User: The target is a bacterial TlpA family protein disulfide reductase.

Target sequence: MRSITSLLLTLTIFFLPMSSFTKDISFIPINKKIEINQEMAIIDGETNSKTIILENFDGIHIVNFWASWCGPCIEEISELNKFQQEILTENLNVNLIGINIFDKKKDAIEFYLKYKPFFKTVFDKKNTISVKFSVMGVPETYFVKDGKILFKYMGKINQEILRRGMNESITY

Starting binder: EEIEIEIEIDIDIDIVEIGGKKYLRIFIFITIPIPLPEEDKPDVPFQDKFSLPGIEIFLFGYNNDDDDPVFVINIFIEIDLN

Modelled complex:
């Protein structure tokens, strides 16, 4: 019957062009050197948090920007924790670090206690790190090699995004 | 009682090459901390995104460490230079 066949052809043609224009995982190229030498409070569930000096990222770093009020940030914690576990068990030469931005330290600590990130994360009280990375919103994940931001992914990550970004950083 | 509002504006401008073509990228970050009395505080946190051809706008609000609402307007503009 002409109507059913025409409907299927019309739907196929409509979706084919849309499929051709929709890309898989899309990283946004940055290619920008950064200079960081800043003392940052660690978010570790304690109110009297230790500090570290965050310096230029030697080697490959995956830098995840997050906020405690961010739903997609909550949803991706298990993926980040799984990937951190893989880094450790496989002795991968890559570092995963979180940067808490657009937030209150108290709320970031509560987030940490509830969702238990398995990776080091720091509090960007003045959002100075977010500005150096040109962060637009949360979550955003940046891939850094030897002090240079290579590219980023905007939105919720998964294992495929993290692996592709790591592999592209290695061969960059 | 005098309410002092300090607007912070940061602008980052770069030229990037993607696929052999050059683009001008403009990042504008506007941060507005508003120390309001509790009864006047807006509903935060929130995040909204608005997309136009060559323009991305992020509009969000959160509470900072001093429990002051902070509104943020982040604008990304990409211009084809070819």
């Amino acid at each position: 019957m002409r109507s059913i066949t025409s409907l299927l052809l019309t739907l196929t043609i409509f979706f084919l062009p849309m499929s051709s224009f929709t890309k898989d995982i899309s990283f946004i190229p940055i290619n920008k050197k950064i200079e960081i030498n800043q003392e940052m409070a660690i978010i570790d569930g304690e109110t009297n948090s230790k500090t570290i000096i965050l310096e230029n990222f030697d080697g490959i770093h995956i830098v995840n920007f997050w906020a405690s009020w961010c739903g997609p940030c909550i949803e991706e914690i298990s993926e980040l924790n799984k990937f951190q576990q893989e880094i450790l068990t496989e002795n991968l030469n890559v570092n995963l670090i979180g940067i808490n931005i657009f937030d209150k330290k108290k709320d970031a600590i509560e987030f940490y206690l509830k969702y238990k990130p398995f990776f080091k994360t720091v509090f960007d009280k003045k959002n100075t790190i977010s500005v150096k990375f040109s962060v637009m919103g949360v979550p955003e994940t940046y891939f850094v090699k030897d002090g240079k931001i290579l590219f980023k992914y905007m939105g919720k990550i998964n294992q495929e995004i993290l692996r592709r970004g790591m592999n592209e950083s290695i061969t960059y | 009682e005098e309410i002092e509002i300090e607007i912070e504006i940061d602008i980052d401008i770069d030229i990037v090459e993607i696929g052999g073509k050059k683009y001008l990228r403009i990042f504008i970050f506007i941060t507005i901390p508003i120390p309001l009395p509790e009864e006047d505080k807006p509903d935060v946190p929130f995040q909204d995104k608005f997309s136009l051809p060559g323009i991305e706008i992020f509009l969000f609000g959160y509470n900072n460490d001093d429990d002051d609402p902070v509104f943020v307007i982040n604008i990304f503009i990409e211009i084809d230079l070819n």

All structures and binding outcomes here are computed predictions, and none has been measured.

The binder's I18 rests against target P29. Does I18V favour binding or disfavour it?

Reply: Neither, the prediction suggests. V18 still meets that loop proline, so the extra carbon of isoleucine seems unnecessary. The starting design remains the parent.

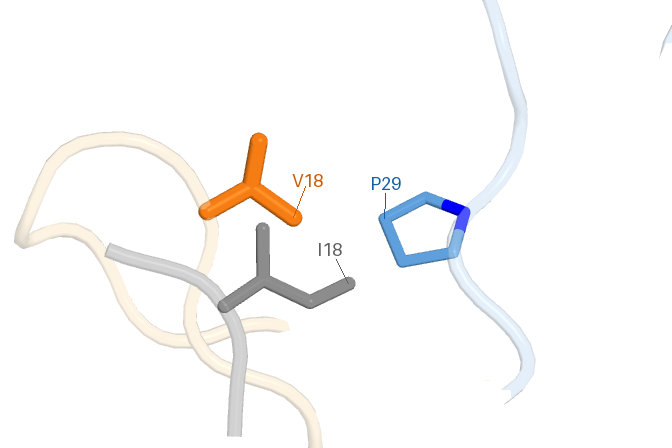
I18V beside target P29, with the old side chain gray, the new one orange and target residues blue. In every panel, a dashed line is a polar contact in that particular model; the discussion ignores those that don't recur across predictions.

User: The binder's F27 lies against target S134 and M136. Sort F27T into one of three bins: stronger binder, weaker binder, or no change.

Reply: No change is predicted. T27 keeps M136 but lets go of S134, and binder F58 loses target G137. An aromatic ring appears optional here.

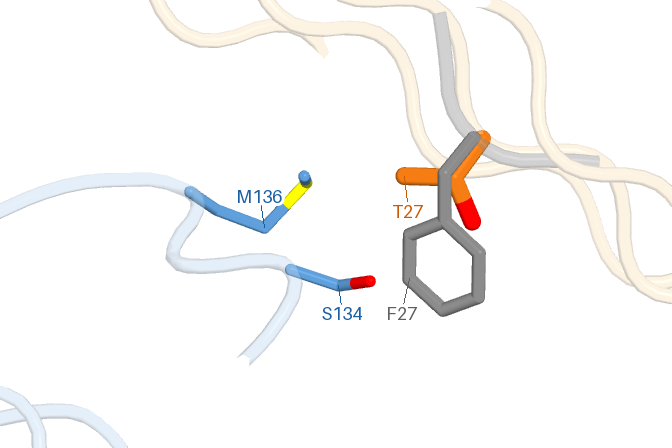
F27T with target S134 and M136.

User: The binder's D12 forms a salt bridge with target K32. Is binding worse or better with D12V?

Reply: Neither; predicted binding is about the same. V12 hardly reaches K32. The bridge may add little because water competes for both charges.

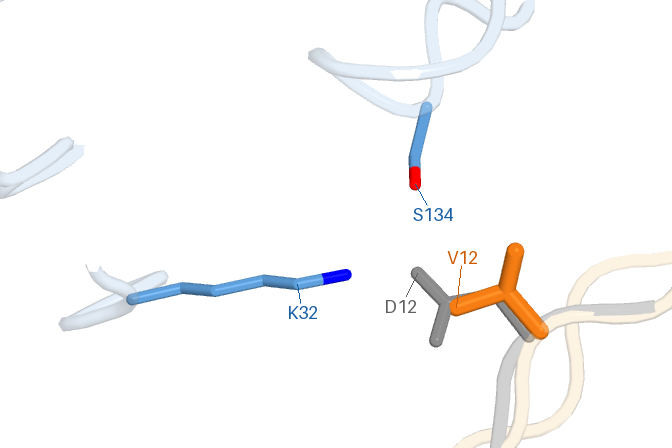
D12V with target K32 and S134.

User: In the binder's fourth strand, F60 contacts target W69 and F102. Does F60M favour binding or disfavour it?

Reply: Favours it, as modelled. M60 keeps F102 and trades W69 for target G137. A flexible side chain may fit between these loops more easily than a rigid ring. This design becomes the parent.

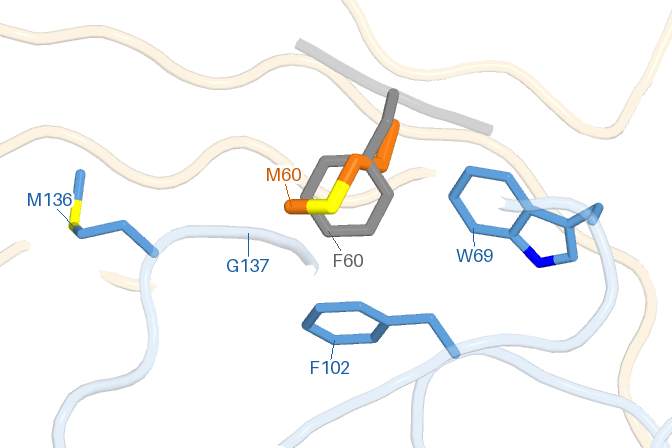
F60M among target W69, F102, M136 and G137.

User: Binder F58 touches target M136, G137 and M154, while binder D65 hydrogen-bonds to the target's K105 backbone and leans on F123. Is F58Y+D65E stronger, weaker or unchanged?

Reply: Unchanged in the prediction, so the parent stays. Both new residues keep the old contacts, probably because one is still aromatic and the other still acidic.

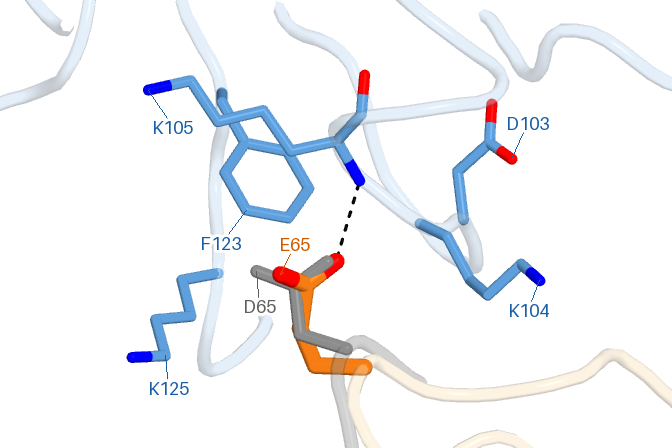
D65E with target D103, K104, K105, F123 and K125.

User: Is binding worse or better with D65V, which replaces the binder's loop aspartate next to target K105 and F123?

Reply: Far worse, by prediction. V65 loses the backbone hydrogen bond and only grazes target D103, F123 and K125, while binder Y62 loses D103. Valine's side chain cannot accept a hydrogen bond, and it likely suits this lysine-rich patch poorly.

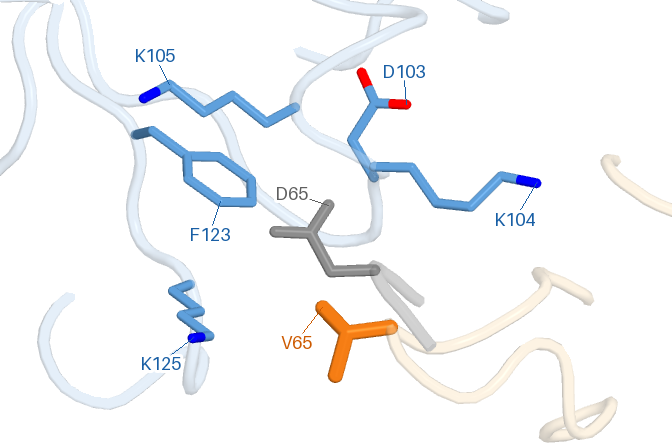
D65V with target D103, K104, K105, F123 and K125.

User: Binder Y62 sits against target F102 and D103 and hydrogen-bonds to N127. Does Y62D favour binding or disfavour it?

Reply: Disfavours it, as computed. D62 finds no lasting partner, and the binder shifts. It picks up target I30, N31 and V131, but binder F29, Q47 and F58 lose their respective contacts with target S134, V138 and M154. Tyrosine's reach and ring probably help hold the binder in position.

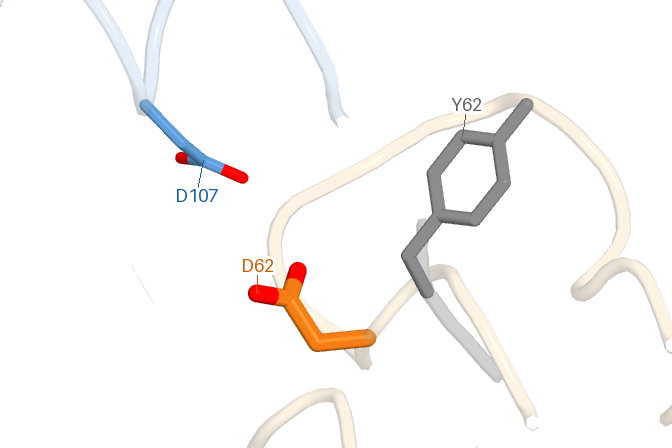
Y62D with target D107, the old binder superimposed on the new pose.

User: Binder N74 touches target M136 and hydrogen-bonds to the backbone of V135 and M136, while binder F58 covers target M136, G137 and M154. Which bin takes F58Y+N74S: stronger, weaker or no change?

Reply: No change is expected. Y58 keeps its partners, and S74 holds M136 but loses the V135 bond. Binder F27 gains target V135, and binder F29 exchanges target S134 for F102 and V131, which may compensate.

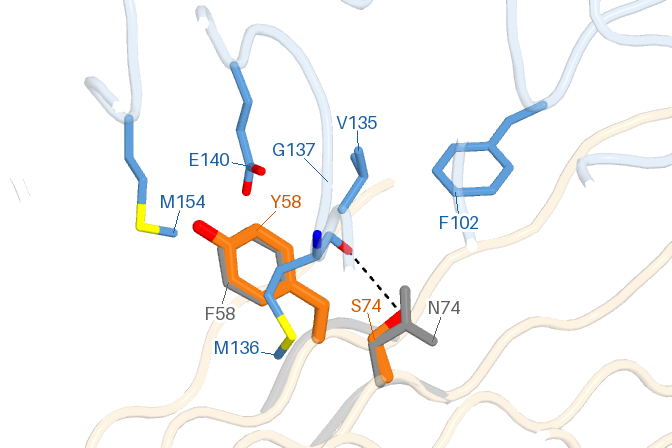
F58Y+N74S with target F102, V135, M136, G137, E140 and M154.

User: Back at binder D65, which meets target K105 and F123, is binding worse or better with D65L?

Reply: Much worse in the prediction. L65 settles against target K125 instead, and binder Y62 loses both target D103 and its hydrogen bond to N127. A larger hydrophobic group apparently cannot replace the polar anchor either.

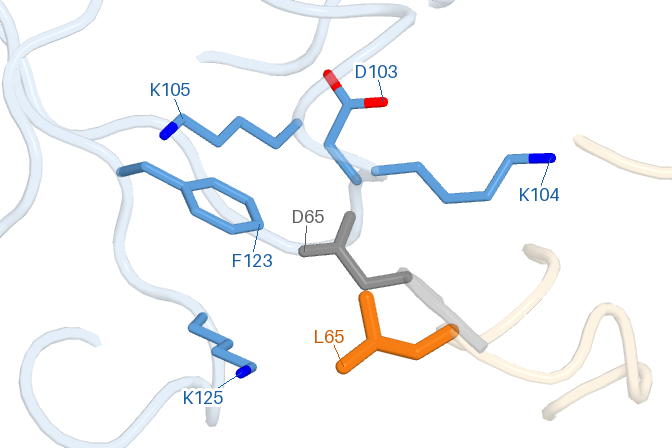
D65L with target D103, K104, K105, F123 and K125.

User: D65N puts an amide in place of the binder carboxylate at target K105 and F123. Does it favour binding or disfavour it?

Reply: Disfavours it, though the predicted loss is smaller than with valine or leucine. N65 keeps both the hydrogen bond and the F123 contact, so contacts alone don't explain this. Since glutamate is tolerated alongside F58Y, negative charge near the target's lysines probably matters too.

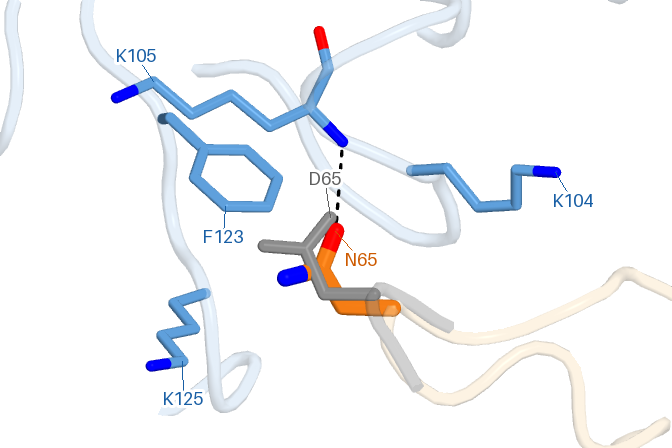
D65N with target K104, K105, F123 and K125.

User: Binder D10 just brushes target V131, and binder F27 contacts target S134 and M136. Sort D10E+F27L: stronger, weaker or no change?

Reply: No change, as modelled. E10 and L27 only skim those same residues. Binder F58 and Y62 lose target G137 and D103 respectively, while binder D65 gains a salt bridge to target K125 and binder F76 reaches target I28. These changes may cancel out.

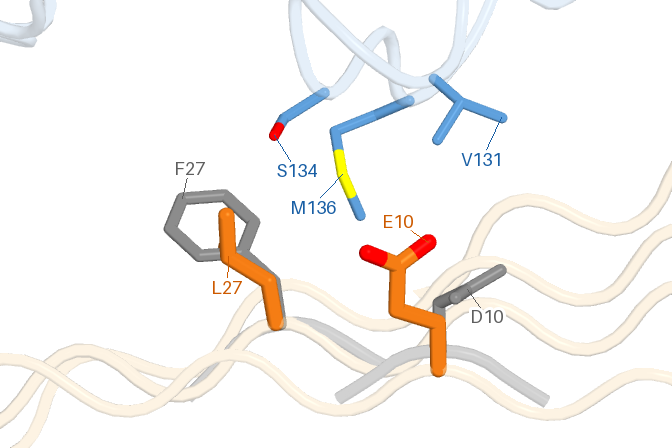
D10E+F27L with target V131, S134 and M136, the old binder superimposed on the new pose.

User: P45, in a binder loop, rests on target W69. Is binding worse or better with P45K?

Reply: Better, by prediction. K45 also rests on W69, so the contacts offer no clear explanation. Lysine's long chain and positive charge may suit the tryptophan ring, or the loop may relax without proline. The parent now carries P45K+F60M.

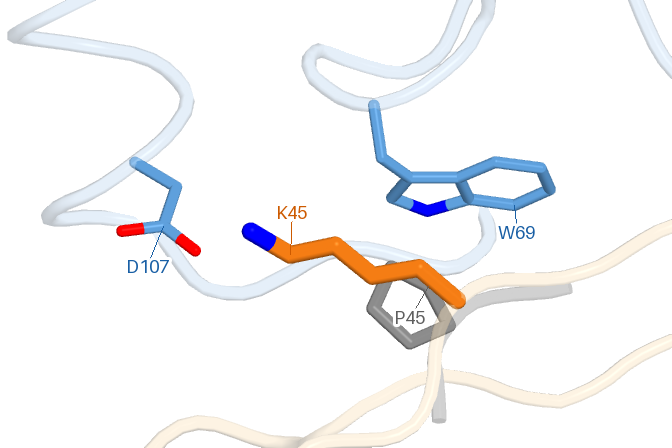
P45K with target W69 and D107.

User: Binder Q47 contacts target W69 and G137 and hydrogen-bonds to the V138 backbone. Binder N64 scarcely meets target K104. Does Q47T+N64Y favour binding or disfavour it?

Reply: It is predicted to disfavour binding strongly. No reliable bound arrangement emerges, so there are no new contacts to interpret. Threonine may be too short to reach V138, or tyrosine may crowd the interface, but the two effects cannot be separated.

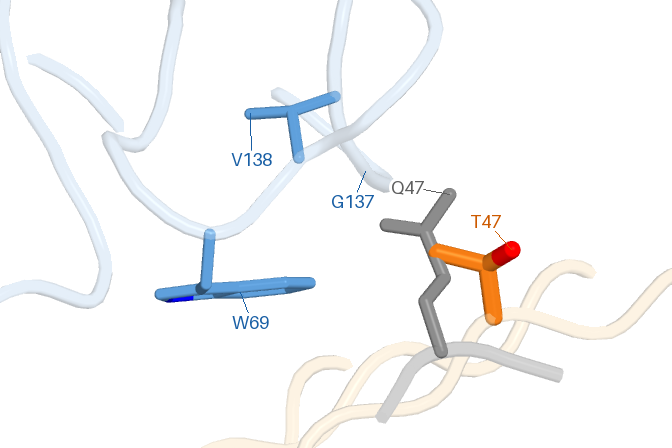
Q47T with target W69, G137 and V138, the variant superimposed on the parent's pose.

User: Binder D10 is at the fringe of target V131, and binder F58 lies on target M136, G137 and M154. Does D10Y+F58T make a stronger binder, a weaker one, or no change?

Reply: A stronger binder, as computed. Y10 now sits against V131. T58 gives up G137 and M154 but keeps M136 and hydrogen-bonds to its backbone. Binder F29 moves from target S134 to F102, and binder M60 gains target W69. Added hydrophobic cover, the new bond or both could be responsible, so neither edit takes sole credit. Both join the parent.

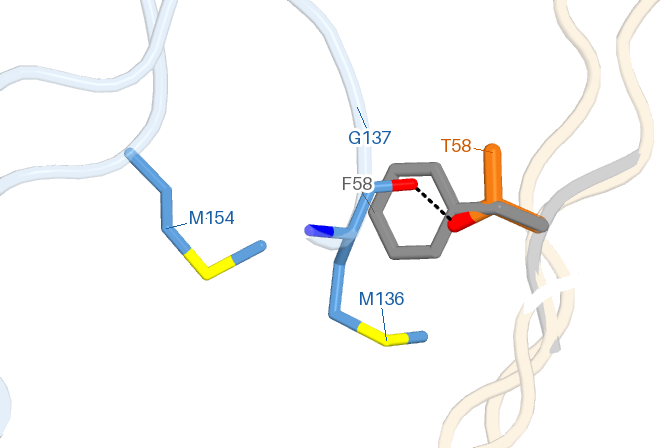
F58T with target M136, G137 and M154.

User: Binder F29 now touches target F102, N127 and V131. Is binding worse or better with F29N?

Reply: Neither; the prediction is about level, and the parent stays. N29 keeps only V131, and binder M60 loses target W69. The contacts don't explain why these losses cost so little.

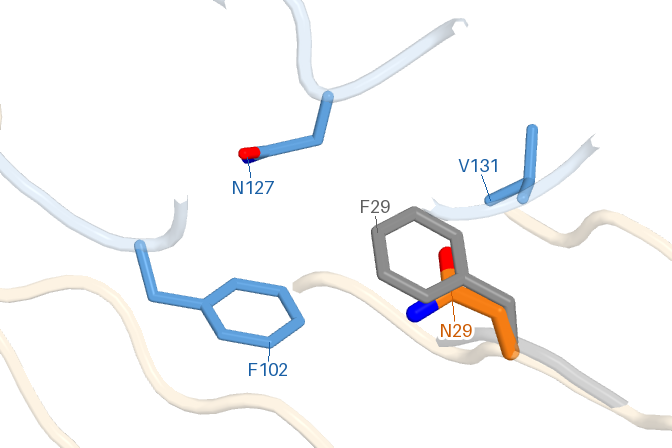
F29N with target F102, N127 and V131.

User: Which design is best overall?

Reply: The one carrying D10Y+P45K+F58T+F60M. It is predicted to bind far better than the starting design, and its interface is modelled with confidence.

Its sequence: EEIEIEIEIYIDIDIVEIGGKKYLRIFIFITIPIPLPEEDKPDVKFQDKFSLPGIEITLMGYNNDDDDPVFVINIFIEIDLN

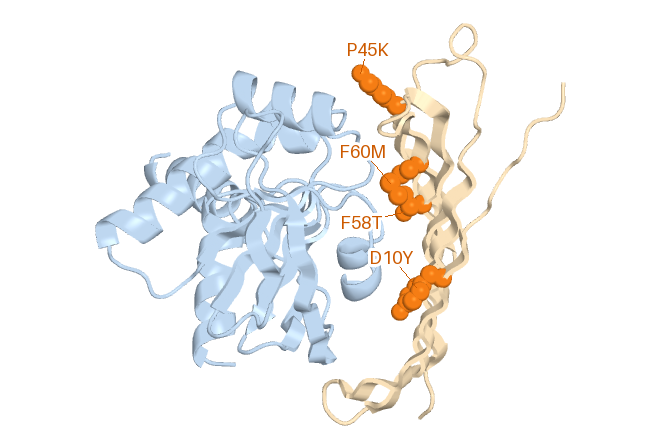
The whole final complex, with the target pale blue, the binder pale orange and side chains that differ from the start as orange spheres.

User: What does this target want from a binder?

Reply: The predictions favour binder strands that cover the target's hydrophobic loop residues W69, F102 and M136 while hydrogen-bonding to the nearby backbone. Binder Q47, T58 and N74 supply those bonds, reaching target V135, M136 and V138.

The clearest preference is an acidic residue at binder position 65, beside the target's K105 backbone and neighbouring lysines. On the binder, the predictions also favour tyrosine at 62, flexible methionine at 60 and lysine at 45, all around target W69 and F102. Tyrosine at 10 and threonine at 58 are favoured as a pair. Binder positions 12, 18, 27 and 29 tolerate the replacements tried, despite making contacts.

The edits to avoid, on these predictions, are uncharged residues at 65, especially hydrophobic ones, aspartate at 62, and the combination Q47T+N64Y.